# A minibinder against an Armatimonadota PRC-barrel protein

The target, a PRC-barrel domain-containing protein from an Armatimonadota bacterium (possibly just one domain): MQYYPDFEQEDAQIGLVRLSCVTYQLADGQPDAMGWQVADMEGVIFGTVSDMLADAGSGQIVFVAIKDEESHKVSLVPVEGMYLDISHALVVVPALESDVLDSPDFTENVVDVMPFVEYWLNLARAQSG

The starting 63-residue binder: MRRLEVSWGPWGPYEFALVLAWLAASEEDREAVERVAEAILGLGGVDEELAERLRRRLRRRRR

The predicted pose of the binder on its target:
Amino acid sequence: MQYYPDFEQEDAQIGLVRLSCVTYQLADGQPDAMGWQVADMEGVIFGTVSDMLADAGSGQIVFVAIKDEESHKVSLVPVEGMYLDISHALVVVPALESDVLDSPDFTENVVDVMPFVEYWLNLARAQSG
Amino acid sequence: MRRLEVSWGPWGPYEFALVLAWLAASEEDREAVERVAEAILGLGGVDEELAERLRRRLRRRRR
């Protein structure tokens, strides 16, 4: 059984931590993708990893913040389905660059990731159905 | 000084959704929790334990 946060407790630690703001260590020799290039599902390199967001309770990385090279827009992209090409220091996301750019803006003042959750879940539902 | 140990996991939509539902479980945004939970359940293939936790949360919504 995988660990799940206990969202029935009022004092549960709230959630995502920006890895750029803390001291962190990757488990078991896993790659640290901070600063890697990012390609979309068609292989187009469009940005770099500017941050990663992890759940503080489990330590699991759930979003990668990607800064678009041309627009400088920062987007949160869920880690589900990402491929890490260690030999090229490249993250490949399972989405088109256009879908990443249409997602909500991630700024340093963002305290609520629900708009990002809803965007990516709605996109996944449209694609599955 | 403690370090946060982090990992890339083999994430399905349900682990991602659990963390995000947990974040949305603040008292301020119960409607967002319901929207996320309904979207997760609509994807199919959701881990049975996550689905049961989400269903329990939705049932405990009270007026």

The site has a strand side and a helix side. The binder's short strand pairs with target Thr23, Gln25 and Ala27, and the following loop reaches a hydrophobic patch around target Ile61 and Val79. The binder's first two helices lie against target Ile14, Val62 and the helix bearing Met114 to Arg125.

All structures and binding effects here are inferred by computation, not observed in experiments. Each step makes several swaps in the parent sequence, meaning the best design so far, and is compared with it.

## The strand and the loop after it

Step 1 swaps binder Leu4 to Trp, Val6 to Trp, Phe16 to Tyr and Val36 to Met, and is predicted to be deleterious. The variant has no reliable placement on the target. In the parent, Leu4 and Val6 form the strand pairing, and Val6 nestles among target Leu19, Leu26, Ala54 and Ile61. An indole may be too large there, though any of the swaps could be responsible.

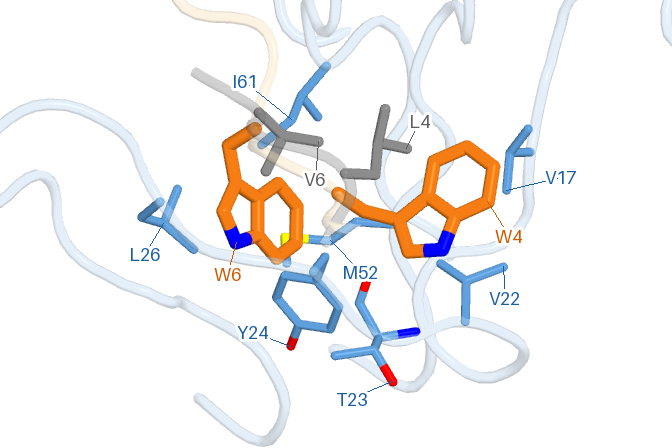
Val6 to Trp and Leu4 to Trp, overlaid on the parent's pose near target Tyr24, Leu26 and Ile61, with old side chains gray, new ones orange and target residues blue. In every panel, a dashed line is a polar contact in that particular model; the text counts only contacts that most of the models share.

Step 2, with Trp8 to Met, Ser26 to Gln and Ala39 to Leu, is predicted to be neutral, so the parent stays. Met8 keeps Trp's contacts with target Ile61, Val79 and Leu84 but gives up others, including Met52 and Val64. Leu39 extends from target Leu121 to Asn122 and Arg125, while Gln26 only grazes target Ile14. Gains and losses may cancel.

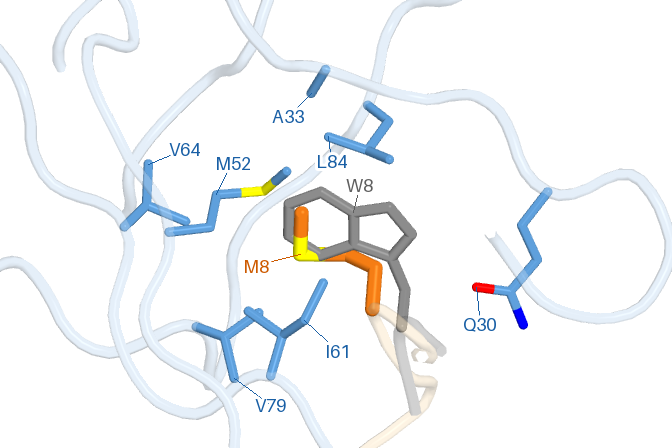
Trp8 to Met, with target Met52, Ile61, Val79 and Leu84.

Step 3 combines Ala25 to Arg with Arg57 to Leu and comes out neutral by the score. Ala25 has no lasting target contact, while Arg57 hydrogen-bonds to the backbone of target Phe7, which a Leu side chain cannot do. The variant's pose is uncertain, so contacts cannot explain the tie, and neither swap is kept.

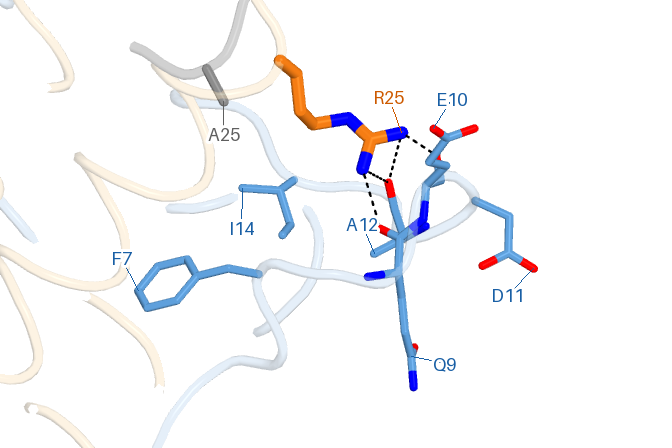
Ala25 to Arg, with target Phe7, Asp11 and Ile14.

In step 4, Val6 to Leu with Glu49 to Trp is inferior by the score. No dependable pose emerges. Since Glu49 has no stable target contact, suspicion falls on position 6. Val is compact and β-branched, well suited to a strand, and both larger replacements accompany losses. An effect of Trp49 on the binder's fold remains possible.

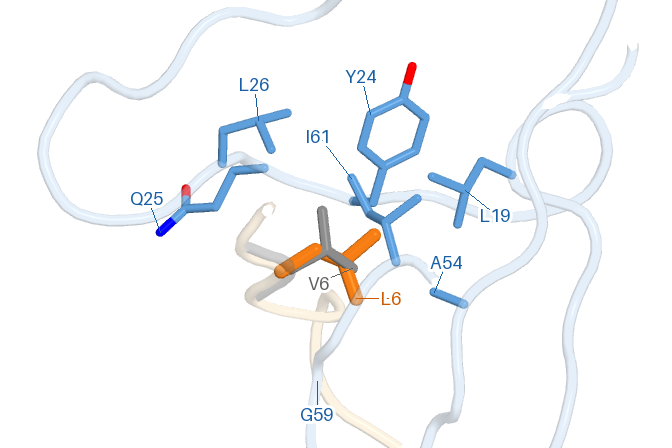
Val6 to Leu, with target Leu19, Leu26, Ala54 and Ile61.

Step 5 tries Leu4 to Pro, Glu5 to Arg and Trp8 to Met, a set predicted to be deleterious. The binder cannot be placed with confidence. Met8 is tolerated in step 2, and Glu5 simply rests on target Ala27. Pro4 is the likelier problem: it lacks a backbone NH, just where Leu4 pairs with target Thr23 and Gln25.

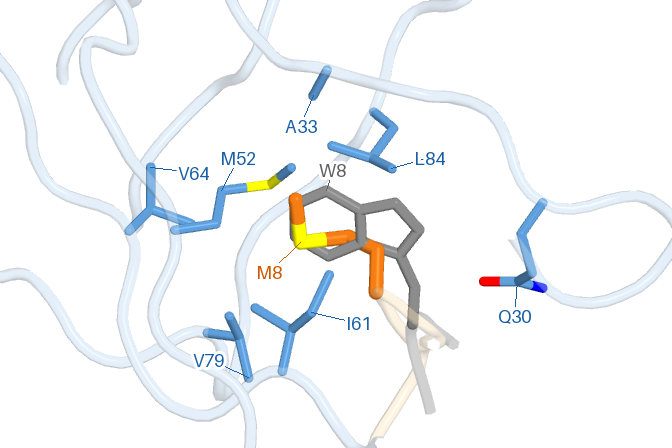
Trp8 to Met, with target Gln30, Ile61, Val64 and Leu84.

## The helical face and its neighboring loops

Step 6 brings Val19 to Phe, Glu27 to Tyr and Ala39 to Leu, and is predicted to be neutral. Phe19 adds target Asp55 to the existing Val62 contact, Leu39 adds Asn122, and Tyr27 brushes target Asp112 and its neighbors. Binder Leu18 loses target Tyr4. The extra contacts bring no net gain, and the parent stands.

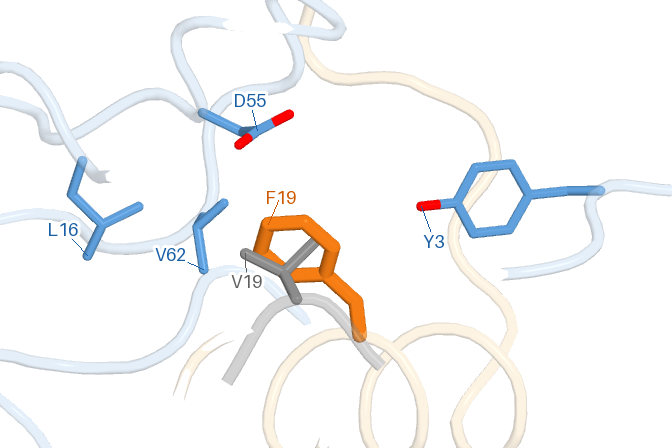
Val19 to Phe, with target Leu16, Asp55 and Val62.

Step 7 swaps Trp8 to Met, Trp22 to Asp, Glu27 to Tyr and Ala39 to Leu. It is predicted to be beneficial and becomes the parent sequence. The pose shifts as Asp22 gives up Trp's contacts with target Pro5, Phe7, Ala12 and Ile14. Tyr27, unlike the original Glu, lies against target Ile14, Asp112 and Met114 and hydrogen-bonds to the Val113 backbone. Met8 stays in the hydrophobic patch, and Leu39 spans target Glu118, Leu121 and Asn122.

Only Asp22 is absent from the earlier neutral sets. Removing the bulky Trp may let the binder settle toward the target helix, but that swap is never tested alone.

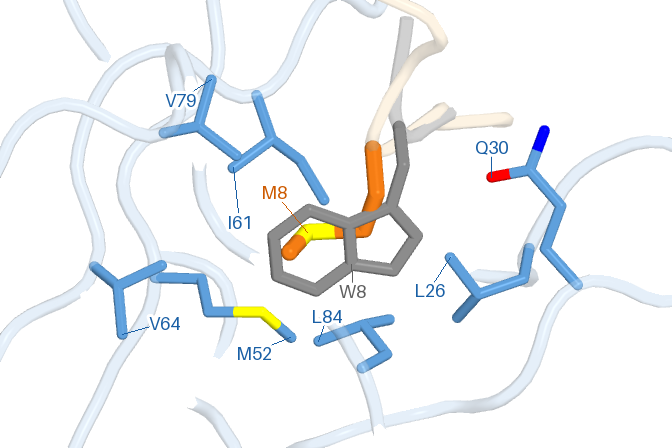
Trp8 to Met, with target Ile61, Val64, Val79 and Leu84.

Step 8 pairs Arg3 to His with Gly44 to Pro, is neutral by the score, and is not kept. The shorter His3 retains target Thr23 but loses the hydrogen bond to Gln25. Pro44 sits against target Ser128, which Gly only skims, perhaps offsetting that loss.

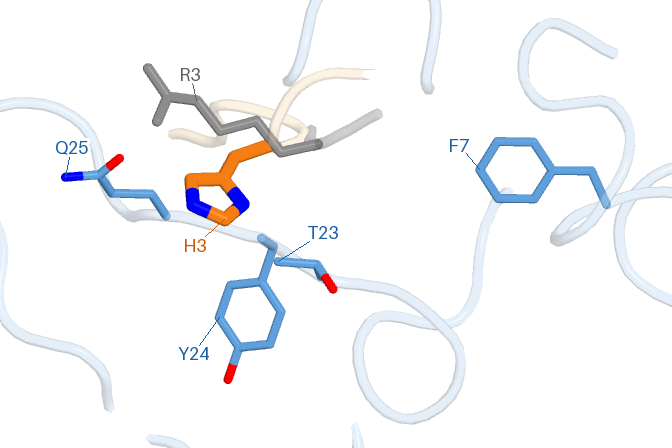
Arg3 to His, with target Thr23, Tyr24 and Gln25.

Step 9 makes Leu4 to Ala, Val36 to Phe, Gly42 to Ala and Arg62 to Leu, and is far inferior by the score. No trustworthy pose results. Gly42 and Arg62 hardly meet the target, so the other two are likelier causes. Ala4 may be too short to replace Leu against target Ala56, and Phe36 may crowd the space Val fills beside target Met114, Val117 and Glu118.

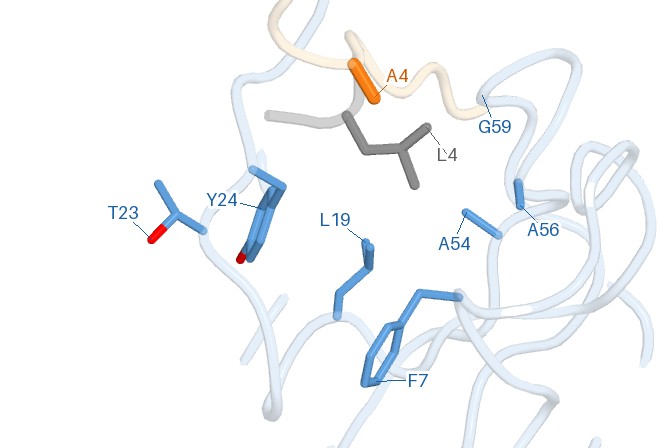
Leu4 to Ala, with target Leu19, Tyr24 and Ala56.

## Around target Glu80 and the strand edge

Step 10, with Glu5 to Lys, Trp11 to Phe, Phe16 to Arg and Ala24 to Arg, is predicted to be deleterious. The binding mode becomes uncertain. In the parent, Trp11 covers target Gln60 and Val79, Phe16 meets Val62, Pro78, Val79 and Glu80, and Ala24 touches Met114. Shrinking one ring and putting charges on largely nonpolar surfaces could both be costly.

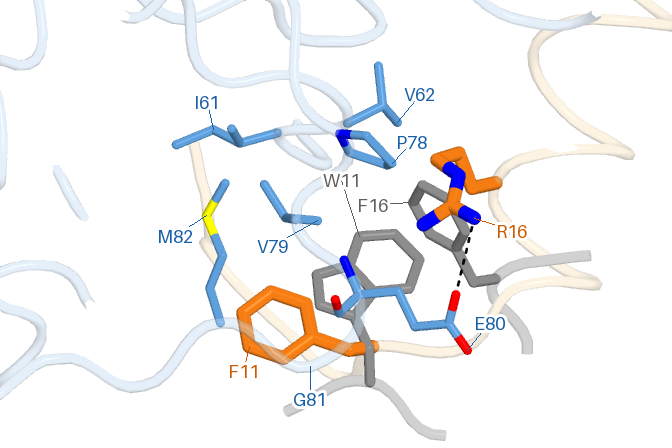
Phe16 to Arg and Trp11 to Phe, with target Val62, Pro78, Val79 and Glu80.

In step 11, Glu5 to Arg with Pro13 to Arg is predicted to be neutral, leaving the parent in place. Arg13 forms a salt bridge with target Glu80, which Pro scarcely reaches. Arg5 trades the target Ala27 contact for glancing ones with Gln25 and Gly59. A new salt bridge does not guarantee a better prediction.

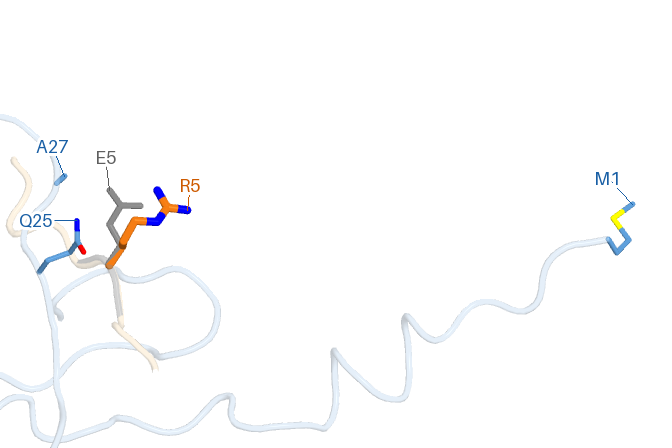
Glu5 to Arg, with target Met1, Gln25 and Ala27.

Step 12 joins Glu5 to Arg, Val19 to Phe and Gly44 to Pro. It is superior by the score, and all three are carried forward. This time Arg5 forms a salt bridge with target Asp28, an acid that Glu would tend to repel. Phe19 reaches target Ile14, Asp55 and Val62, where Val only brushes Val62, and Pro44 meets Ser128. Binder Trp11 gains a hydrogen bond to the target Ile61 backbone, though Leu23 and Ala24 lose some packing. Each swap appears earlier in a neutral set, so the benefit seems to depend on context.

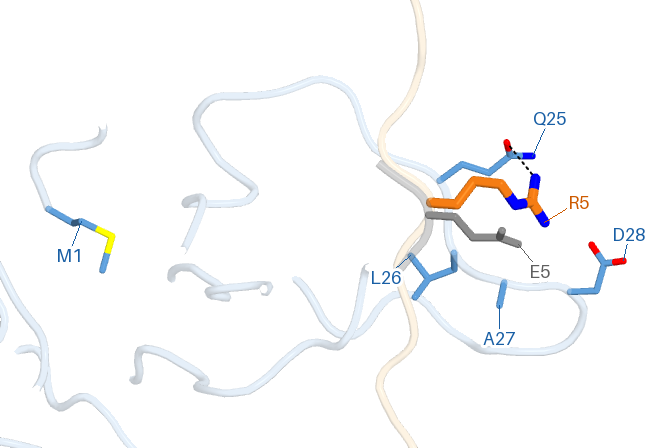
Glu5 to Arg, with target Gln25, Ala27 and Asp28.

## The aromatic contacts and the first helix

Step 13 swaps Arg3 to Gln, Trp11 to Asn, Phe16 to Tyr and Tyr27 to Leu, and is predicted to be strongly deleterious. The model finds no convincing placement. Asn11 offers little to replace the indole against target Val62 and Val79, and Leu27 removes the ring beside Asp112 and Met114. Tyr16, also in step 1's losing set, adds a hydroxyl near target Pro78. The blame cannot be divided among them.

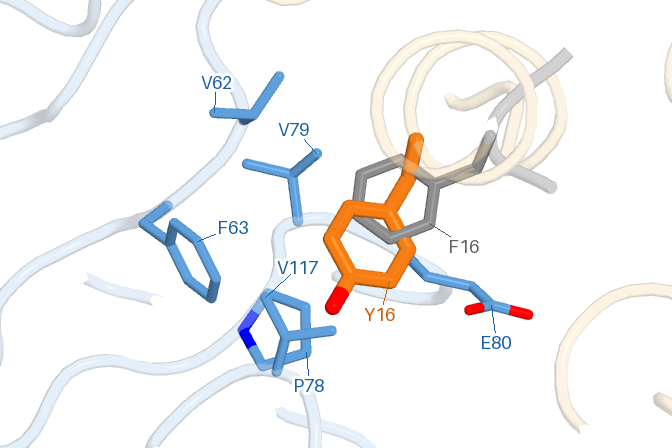
Phe16 to Tyr, with target Val62, Phe63, Pro78 and Glu80.

Step 14, with Ser7 to Phe, Leu23 to Tyr and Tyr27 to Met, is far inferior by the score. Phe7 keeps the backbone bonds to target Gly59 and Ile61 and adds packing, but loses Ser's hydrogen bond to Gln30. Tyr23 gains a hydrogen bond to target Asp112, while Met27 lets go of that residue. Binder Met8 loses target Val79, and Trp11 loses Val62. The added bulk may unseat the loop, although the contacts hardly account for so large a drop.

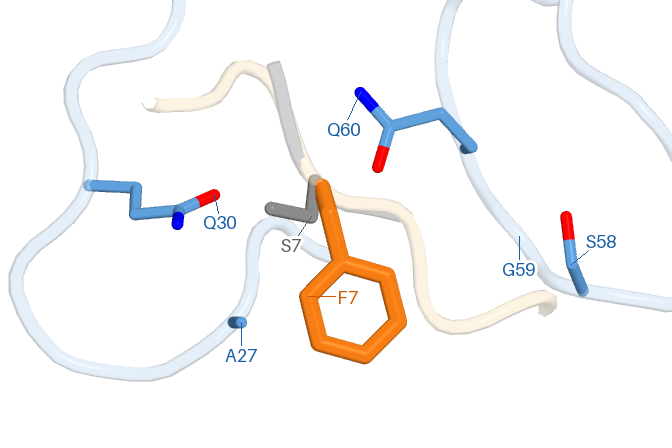
Ser7 to Phe, with target Ala27, Gln30, Gly59 and Gln60.

Step 15 pairs Pro13 to Arg with Ala24 to Val, is predicted to be beneficial, and supplies the next parent. Arg13 again bridges to target Glu80, and Val24 turns a faint contact with target Met114 into proper packing. The gain comes despite lost hydrogen bonds from binder Ser7 and Trp11. Given step 11, Val24 may be what tips the balance, but it is not isolated.

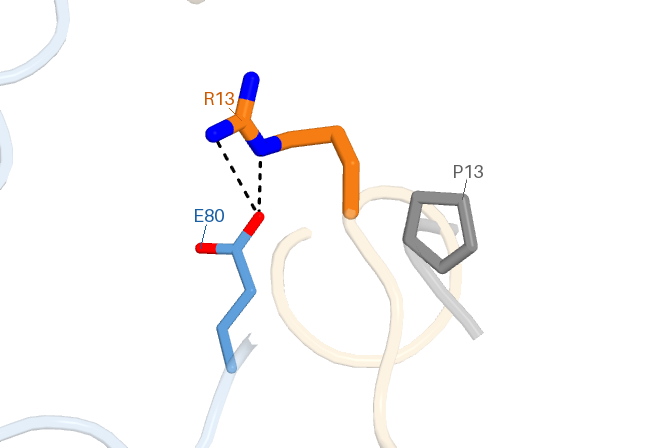
Pro13 to Arg, with target Glu80.

Step 16 tries Met8 to Leu, Tyr27 to Asn, Leu39 to Gln and Pro44 to Phe, and is inferior by the score. Leu8 loses target Val64 and Val79, suggesting that Met's longer, flexible chain fits the patch better. Asn27 still hydrogen-bonds to target Asp112 but packs less. Gln39 gains a hydrogen bond to target Asn122 while losing Arg125, and Phe44 only skims Leu121. Polar contacts apparently fail to make up for the reduced packing.

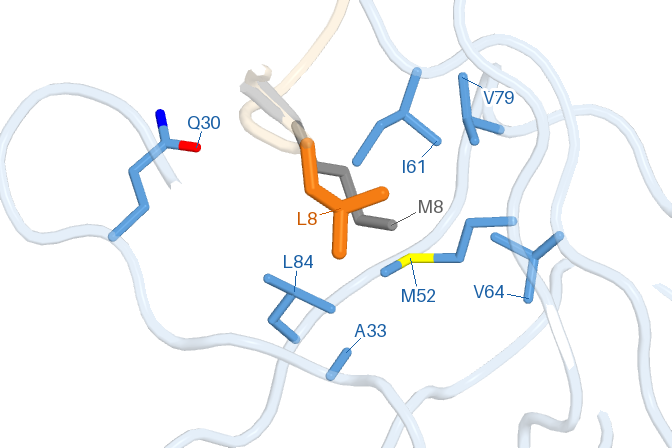
Met8 to Leu, with target Ile61, Val64, Val79 and Leu84.

Step 17 swaps Ser26 to Gln and Ala32 to Thr. The pair is predicted to be beneficial and is kept. Where Ser hardly reaches, Gln26 lies against target Gln13 and Ile14 and hydrogen-bonds to the Ile14 backbone. Thr32 only grazes target Met114, so Gln26 is the more plausible contributor. Its weaker contact in step 2 may reflect the earlier pose.

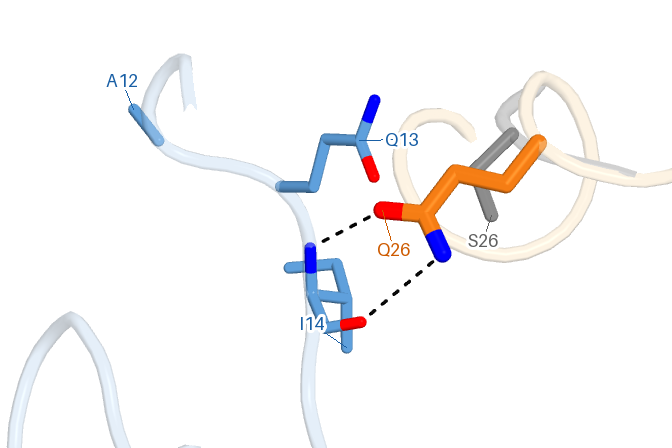
Ser26 to Gln, with target Ala12, Gln13 and Ile14.

## The whole interface

The best design comes from step 17. It is far superior to the start by the score, with a confidently predicted interface.

Its sequence: MRRLRVSMGPWGRYEFALFLADLVAQYEDRETVERVAELILGLPGVDEELAERLRRRLRRRRR

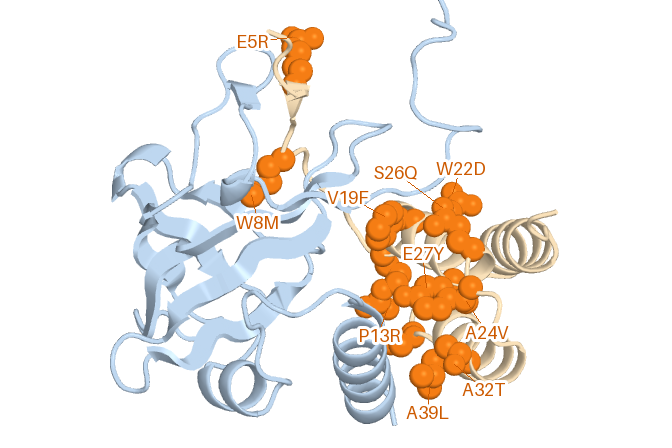
The final complex, with the target pale blue, the binder pale orange and side chains that differ from the start as orange spheres.

Because the swaps come in groups, the preferences at single positions are inferences. The predictions favor an intact binder strand, with Leu4 and compact Val6 pairing with target Thr23, Gln25 and Ala27, followed by a small Ser7. They favor a long hydrophobic residue at 8, here Met, against target Ile61, Val79 and Leu84, and aromatic Trp11, Phe16 and Phe19 around target Val62 and Pro78.

Along the target helix, they favor aliphatic binder residues: Val24 and Val36 at Met114, and Leu39 at Leu121. Binder Tyr27 supplies both a ring and a hydrogen bond at target Asp112, while Gln26 reaches the Ile14 backbone. Binder Arg5, Arg13 and Arg35 complement target Asp28, Glu80 and Glu118. Position 22 does not appear to need its original Trp.

The changes to avoid are those seen only in sets with worse predictions: replacing binder Leu4, especially with Pro; enlarging positions 6, 7, 23 or 36; shrinking Trp11; adding polarity at 16 or 39; putting Arg at 24; and removing the Tyr27 ring.